# Nanobody substitutions against ExsA

The nanobody covered a mostly helical surface of ExsA, the exoenzyme S synthesis regulatory protein of Gammaproteobacteria, where tyrosines and leucines lay among amide and acidic side chains. All complexes were modelled and all binding outcomes predicted, with nothing measured.

Target sequence: MIYALIDLRIKELLLLLAHGQQGASLLSVFRQLSNRQAERLQSFMENNYLKEWKLNEFAKEFGMGLTTFKELFSTIYNTSPRAWISERRIMYAHQLLINTDLSIVDISMEAGFSSQSYFTQSYRKRFGFTPSRARGDHDE

Starting nanobody: QLQLVESGGGLVQAGGSMRLSCAASGTVTNVVMGWHRQAPGKQRELVAKIIGSYTRYDDSVKGRFTISRDNTKNTVYLQMNSLKVEDTAVYYCAAQPATSDFPNYWGQGTQVTVSS

A model of the two together, with the target as the first chain:
Amino acid sequence: MIYALIDLRIKELLLLLAHGQQGASLLSVFRQLSNRQAERLQSFMENNYLKEWKLNEFAKEFGMGLTTFKELFSTIYNTSPRAWISERRIMYAHQLLINTDLSIVDISMEAGFSSQSYFTQSYRKRFGFTPSRARGDHDE
Amino acid sequence: QLQLVESGGGLVQAGGSMRLSCAASGTVTNVVMGWHRQAPGKQRELVAKIIGSYTRYDDSVKGRFTISRDNTKNTVYLQMNSLKVEDTAVYYCAAQPATSDFPNYWGQGTQVTVSS
Repeated sequence: MIYALIDLRIKELLLLLAHGQQGASLLSVFRQLSNRQAERLQSFMENNYLKEWKLNEFAKEFGMGLTTFKELFSTIYNTSPRAWISERRIMYAHQLLINTDLSIVDISMEAGFSSQSYFTQSYRKRFGFTPSRARGDHDE
Repeated sequence: QLQLVESGGGLVQAGGSMRLSCAASGTVTNVVMGWHRQAPGKQRELVAKIIGSYTRYDDSVKGRFTISRDNTKNTVYLQMNSLKVEDTAVYYCAAQPATSDFPNYWGQGTQVTVSS
């Protein structure tokens, strides 16, 4: 066997691997797969954040273990699942307040709060005013 | 990223009925969905909106129009009954995510024409 022929085959392989077109294609495929998984998690969370599930139940329903779910969630959302769910529930309650005539009690229940008292406290912490004020019931 | 496509518009006689559909490209389960309309030379105005199972209507369409949705199809409907000539407009589907105080996503619109 001629060393030059073997050496040429190795250089040929290295040039093919270094070809930017092949690297760009592979990166495009990986980016598409990552985007699909992010979209799948986002759709799953948008459909389910009001569910009466523990965090491990969210992970199971999405199809992975809790640790893996938390890592994926942090990568996509840059926050914990618990913090994200709490924020989305309070935002949903806000939308009910401004778009419906539901009582404050009914809104707290629809948004998954254990009590109206806790809801009112959480809402004020997030928005700086009470649910009644947001609706304009007692605005000056 | 959320795309909305209206269908079901067309020509109808006064007193008639028509159903509009709005297909969403993604989840609308907890999104405020609405129908707006714009008559020639007029500003776009809210017709109806829905969040969860809760609905609101402009006074001009109360009792005649019904907004509904099918979350399994990510589709919102507007059933329009007892149509009047003044209901003639382009009807737009709109979506307002929970994180926004106003609609961020709009369809292209569908023409509804009510003839006397």

Each step modified the parent, meaning the best design up to that point. Numbering is sequential along each chain and follows no antibody scheme.

## 1. N30F, Y54R and Q96L

These substitutions spanned the binder's three CDR loops. N30 had hydrogen-bonded to the target's E46 backbone, Y54 to target E110, and Q96 to target Q95. Predicted binding trailed the parent's by a wide margin. The variant could not be placed reliably, perhaps because those bonds were disrupted, though no single substitution could be blamed.

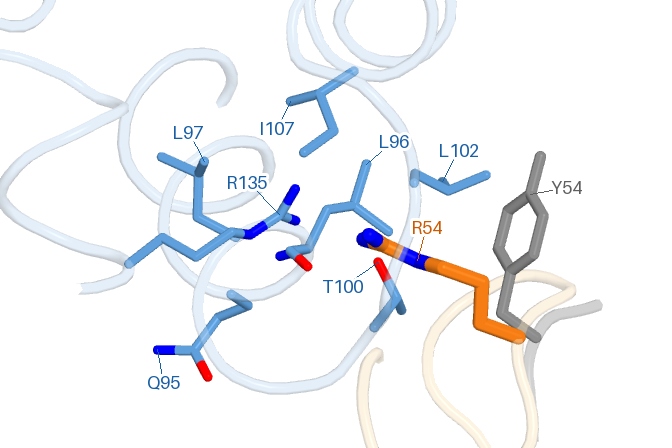
Y54R overlaid on the parent's pose, with the old side chain gray, the new one orange, and target residues including L96, T100 and L102 blue. Dashes in these pictures mark polar contacts in a single prediction; some don't hold up in repeat predictions, and the text doesn't count them.

## 2. Y54M

In CDR2, binder Y54 lay against target L96, T100 and L102 while bonding to E110. With methionine introduced, predicted affinity fell sharply, and no dependable pose emerged. A flexible hydrophobic chain apparently could not stand in for the ring and its hydroxyl.

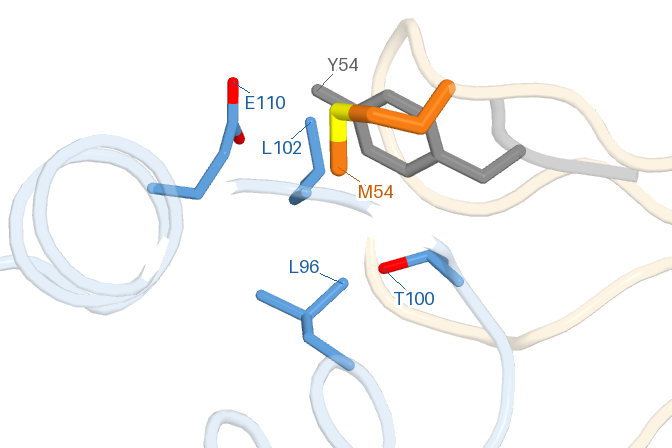
Y54M beside target L96, T100, L102 and E110.

## 3. V32S

Binder V32, in CDR1, rested against target Q95 and N99. The serine variant was predicted to lose much of the parent's affinity. Its placement was uncertain, but serine may have offered too little nonpolar surface to cover those side chains.

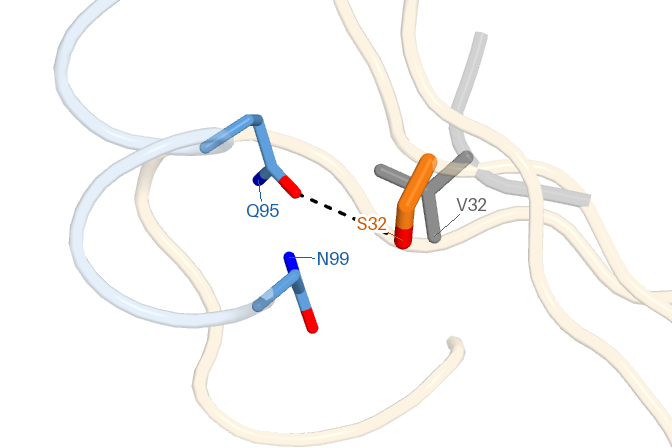
V32S beside target Q95 and N99.

## 4. Y54G

Glycine removed the binder side chain that had touched target L96, T100, L102 and E110. Compared with the parent, this variant showed a gain in predicted affinity, and it became the new parent.

G54 only grazed target T100 and L102, but its neighbours formed new hydrogen bonds. Binder S53 engaged target E110 through both backbone and side chain, and binder T55 paired backbone to backbone with target D101. Glycine's small size and flexibility probably let CDR2 settle closer. That seemingly outweighed the lost contacts of binder T27, T29 and V32 with target E46, N47 and Q95, respectively.

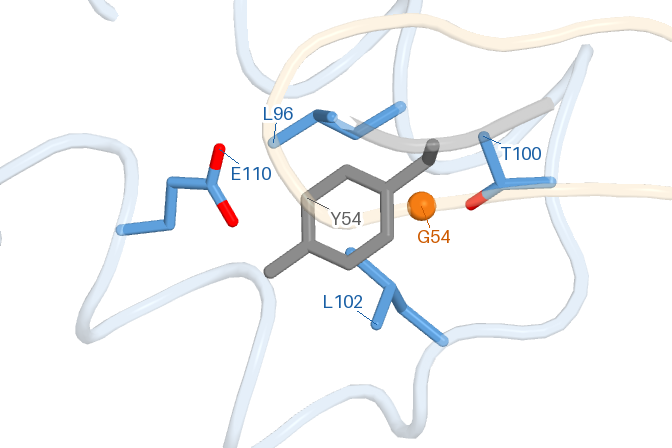
Y54G beside target L96, T100, L102 and E110.

## 5. A98E

The backbone of binder A98, in CDR3, hydrogen-bonded to target Q95. For glutamate here, the prediction was a large affinity loss, with no trustworthy pose. A longer, charged side chain may not have fitted where the backbone approached the target so closely.

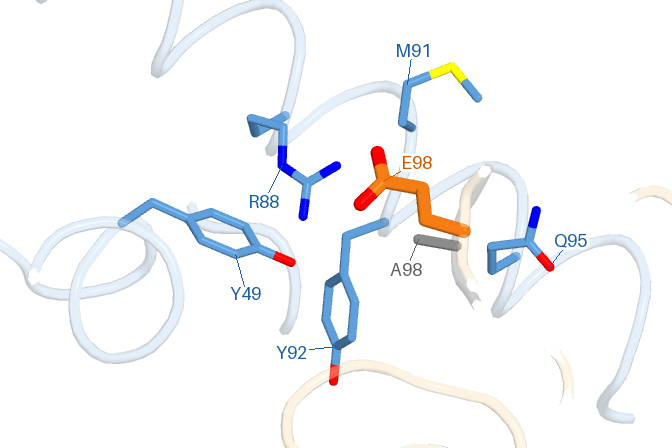
A98E overlaid on the parent's pose, near target R88, M91, Y92 and Q95.

## 6. N30V, G52I and G54Y

Binder N30 bonded to the target's E46 backbone and touched its Y49 and Y92. In CDR2, G52 skimmed target Y92, L96 and E110, and G54 skimmed target T100 and L102. Modelled binding lagged far behind the parent's, and the pose was unresolved. Filling both glycine positions could have crowded CDR2, but that effect could not be separated from N30V.

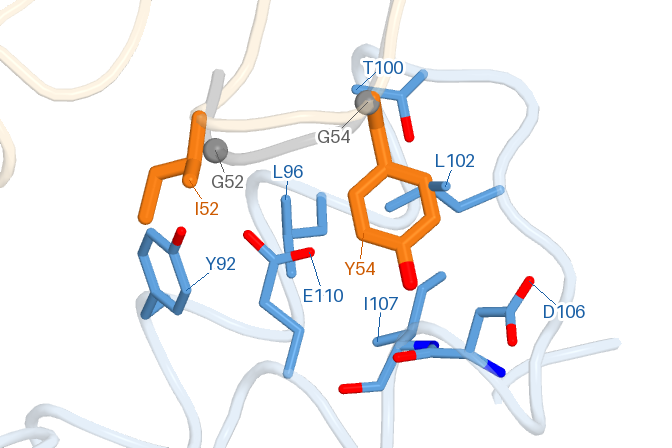
G54Y and G52I overlaid on the parent's pose, near target Y92, L96, L102 and E110.

## 7. G52V

Binder G52, in light contact with target Y92, L96 and E110, was now changed alone. With valine introduced, computed affinity dropped steeply. No reliable complex resulted, suggesting that the loop lacked room for a branched side chain or needed glycine's backbone freedom.

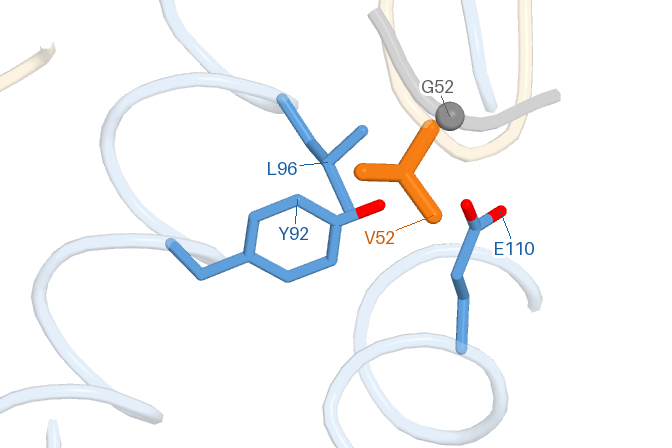
G52V overlaid on the parent's pose, near target Y92, L96 and E110.

## 8. S53R

Binder S53 held target E110 through backbone and side-chain hydrogen bonds. The arginine variant was expected to keep roughly the parent's affinity and was not carried forward. R53 lay against E110 and formed a salt bridge with it, apparently an even trade for serine's bonds.

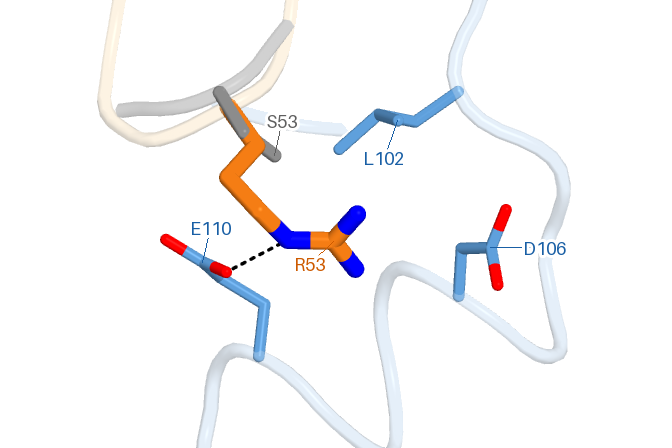
S53R beside target L102, D106 and E110.

## 9. N30Y, P103I and N104Q

Binder N30 still contacted the target's E46 backbone, Y49 and Y92, whereas P103 and N104 in CDR3 had no lasting target contact. Relative to the parent, the variant showed higher predicted affinity, and all three substitutions were carried forward.

Y30 gave up the hydrogen bond but spread across target E46, N47, N48, Y49, L50 and Y92. Binder T27 and T29 gained hydrogen bonds to target N47, and binder V32 again met target Q95. Since I103 and Q104 made no persistent contact, the broad aromatic packing was the likeliest cause, although N30Y was never tested alone.

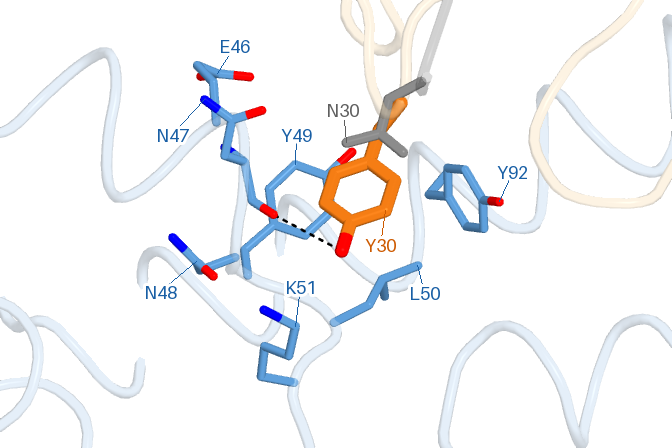
N30Y beside target E46 through K51 and Y92.

## 10. R56N, T99L and D101E

Binder R56, in CDR2, formed a salt bridge with target D101 and hydrogen-bonded to the target backbone at I98 and T100. In CDR3, T99 leaned on target R88, and the binder's own D101 brushed target H94 and Q95. The predicted result was a heavy affinity loss, without a credible pose. Losing arginine's reach and charge was a plausible cause, though the other substitutions may have contributed.

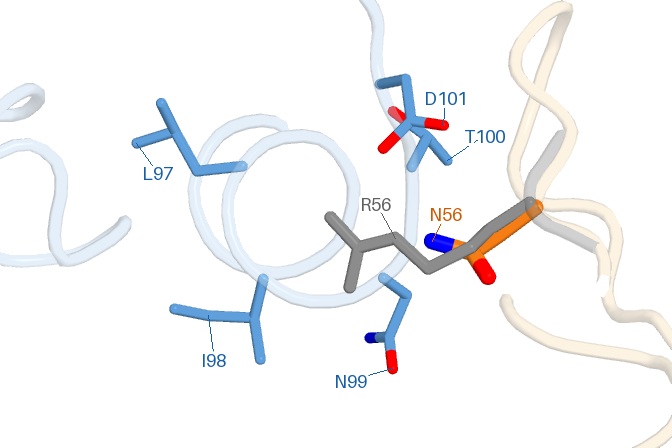
R56N overlaid on the parent's pose, near target L97 through D101.

## 11. S53R

Arginine again replaced binder S53, which still hydrogen-bonded to target E110 in the Y30-bearing parent. Predicted binding resembled the parent's, so serine stayed. This time R53 kept the backbone bond alongside its salt bridge and packing with E110, and binder Y30 gained a hydrogen bond to the target's L50 backbone. The contacts did not explain the lack of improvement.

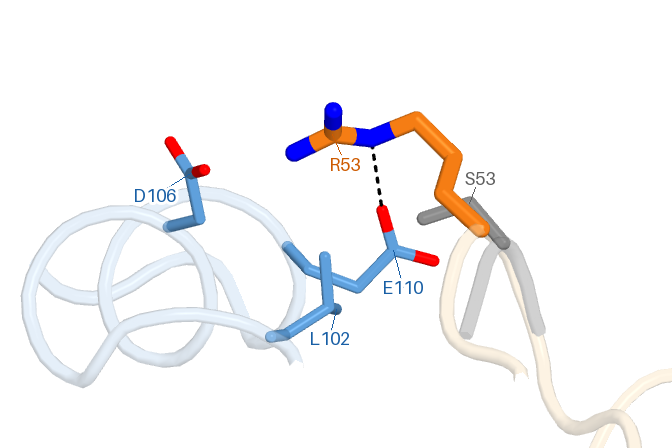
S53R with target L102, D106 and E110.

## 12. V32Y

Binder V32 sat against target Q95 and N99. With tyrosine introduced, modelled affinity fell greatly, and the binder had no clear placement. Together with V32S, this suggested a space suited to a compact nonpolar side chain, with serine too small or polar and tyrosine too large.

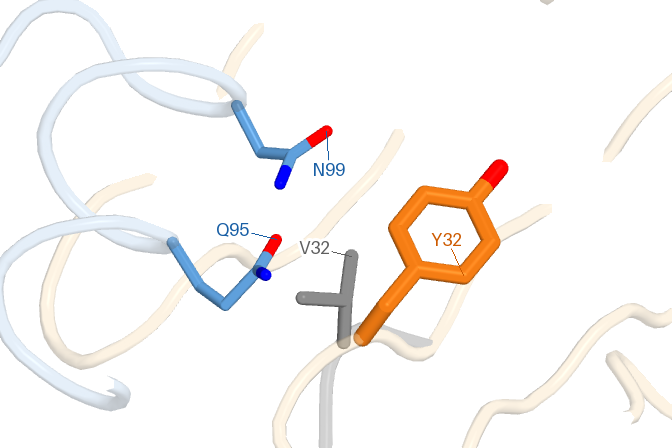
V32Y beside target Q95 and N99.

## 13. G54I

Binder G54 made only glancing contact with target T100 and L102. The isoleucine variant was predicted to lose a great deal of affinity and had no well-defined pose. Despite the nearby leucine, a branched hydrophobic residue probably obstructed the loop arrangement that glycine allowed.

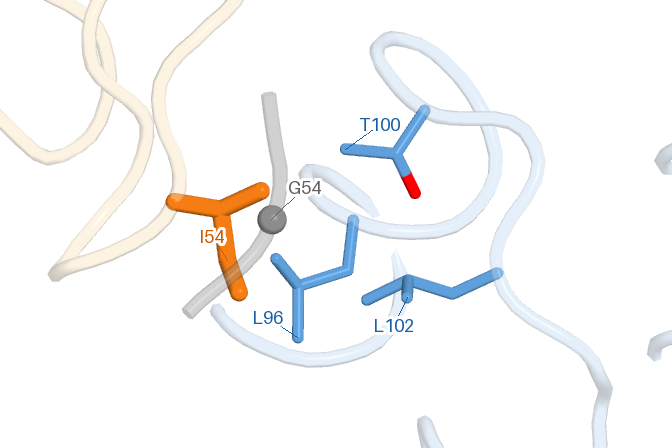
G54I beside target L96, T100 and L102.

## 14. S53G

This substitution removed the hydroxyl that binder S53 offered to target E110. Compared with the parent, the variant showed a large loss of predicted affinity.

G53 retained only the backbone bond to E110. Farther away, binder Y30 lost contact with target E46, and binder A98 and S100 lost their backbone bonds to target Q95. Because arginine had been tolerated, a side chain engaging E110 may have helped to steady the whole interface.

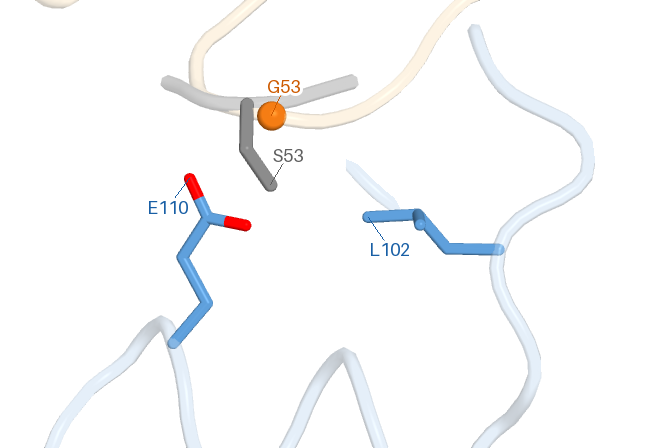
S53G beside target L102 and E110.

## 15. R56L

Binder R56 lay along target N99 and T100, bonded to the I98 and T100 backbone and paired with target D101, although the target's positive R135 was close. Leucine brought a large predicted affinity loss and left the pose undetermined. Arginine's polar contacts evidently mattered more than any relief from charge repulsion, consistent with step 10.

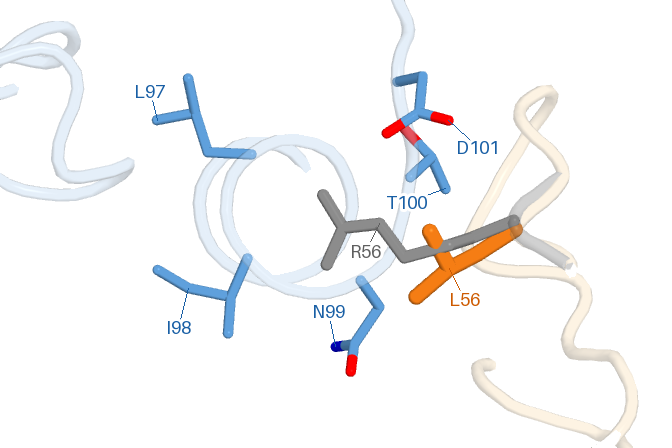
R56L overlaid on the parent's pose, near target L97 through D101.

## 16. V31Y

Binder V31, in CDR1, had no consistent contact with the target. Predicted binding by the tyrosine variant surpassed the parent's, and the substitution was kept. Y31 only brushed target E46, while binder T27 lost its hydrogen bond to target N47, so the contacts did not account for the gain.

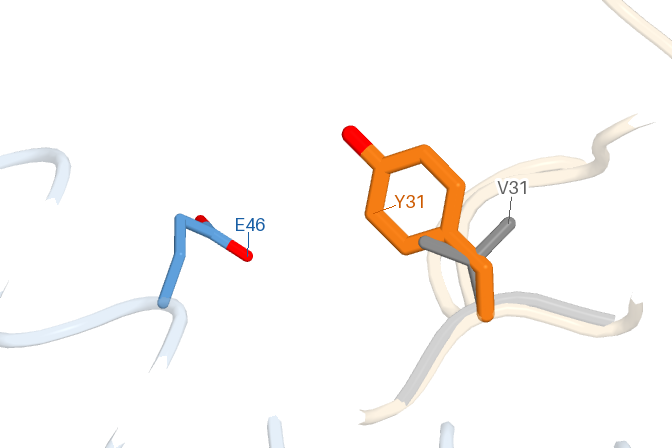
V31Y beside target E46.

## The resulting design

The step 16 variant was the best overall, carrying N30Y, V31Y, Y54G, P103I and N104Q. Its predicted binding was far better than the starting nanobody's, and its interface was modelled with confidence.

Final sequence: QLQLVESGGGLVQAGGSMRLSCAASGTVTYYVMGWHRQAPGKQRELVAKIIGSGTRYDDSVKGRFTISRDNTKNTVYLQMNSLKVEDTAVYYCAAQPATSDFIQYWGQGTQVTVSS

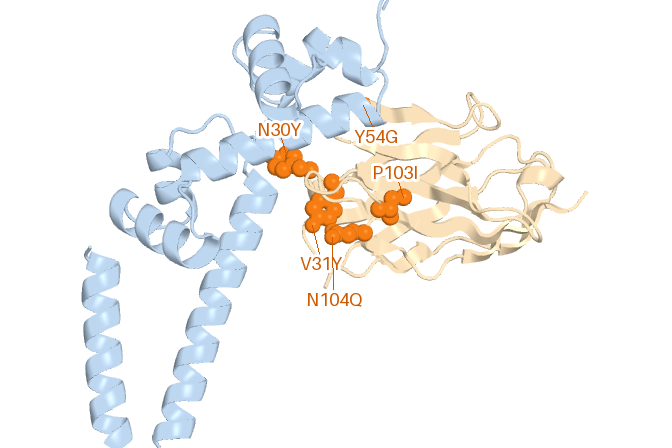
The final complex, with the target pale blue, the binder pale orange, and side chains that differ from the start as orange spheres.

## What ExsA wanted from a binder

In CDR1, the predictions favored tyrosine at 30 over target E46 to L50 and Y92, although it arrived with two CDR3 substitutions. They also favored tyrosine at 31, for unclear reasons, and compact valine at 32 against target Q95 and N99.

In CDR2, they favored glycine at 52 and 54, serine or arginine at 53 to engage target E110, and arginine at 56 to reach target D101 and the adjoining backbone. Binder K49 bonded to target N99 and binder I51 covered target Y92, Q95 and L96, but neither was varied. CDR3 held target Q95 through Q96 and the backbones of A98 and S100.

The changes to avoid, by these predictions, were branching at binder position 52, methionine or isoleucine at 54, glycine at 53, serine or tyrosine at 32, glutamate at 98, and removal of the long, positive side chain at 56.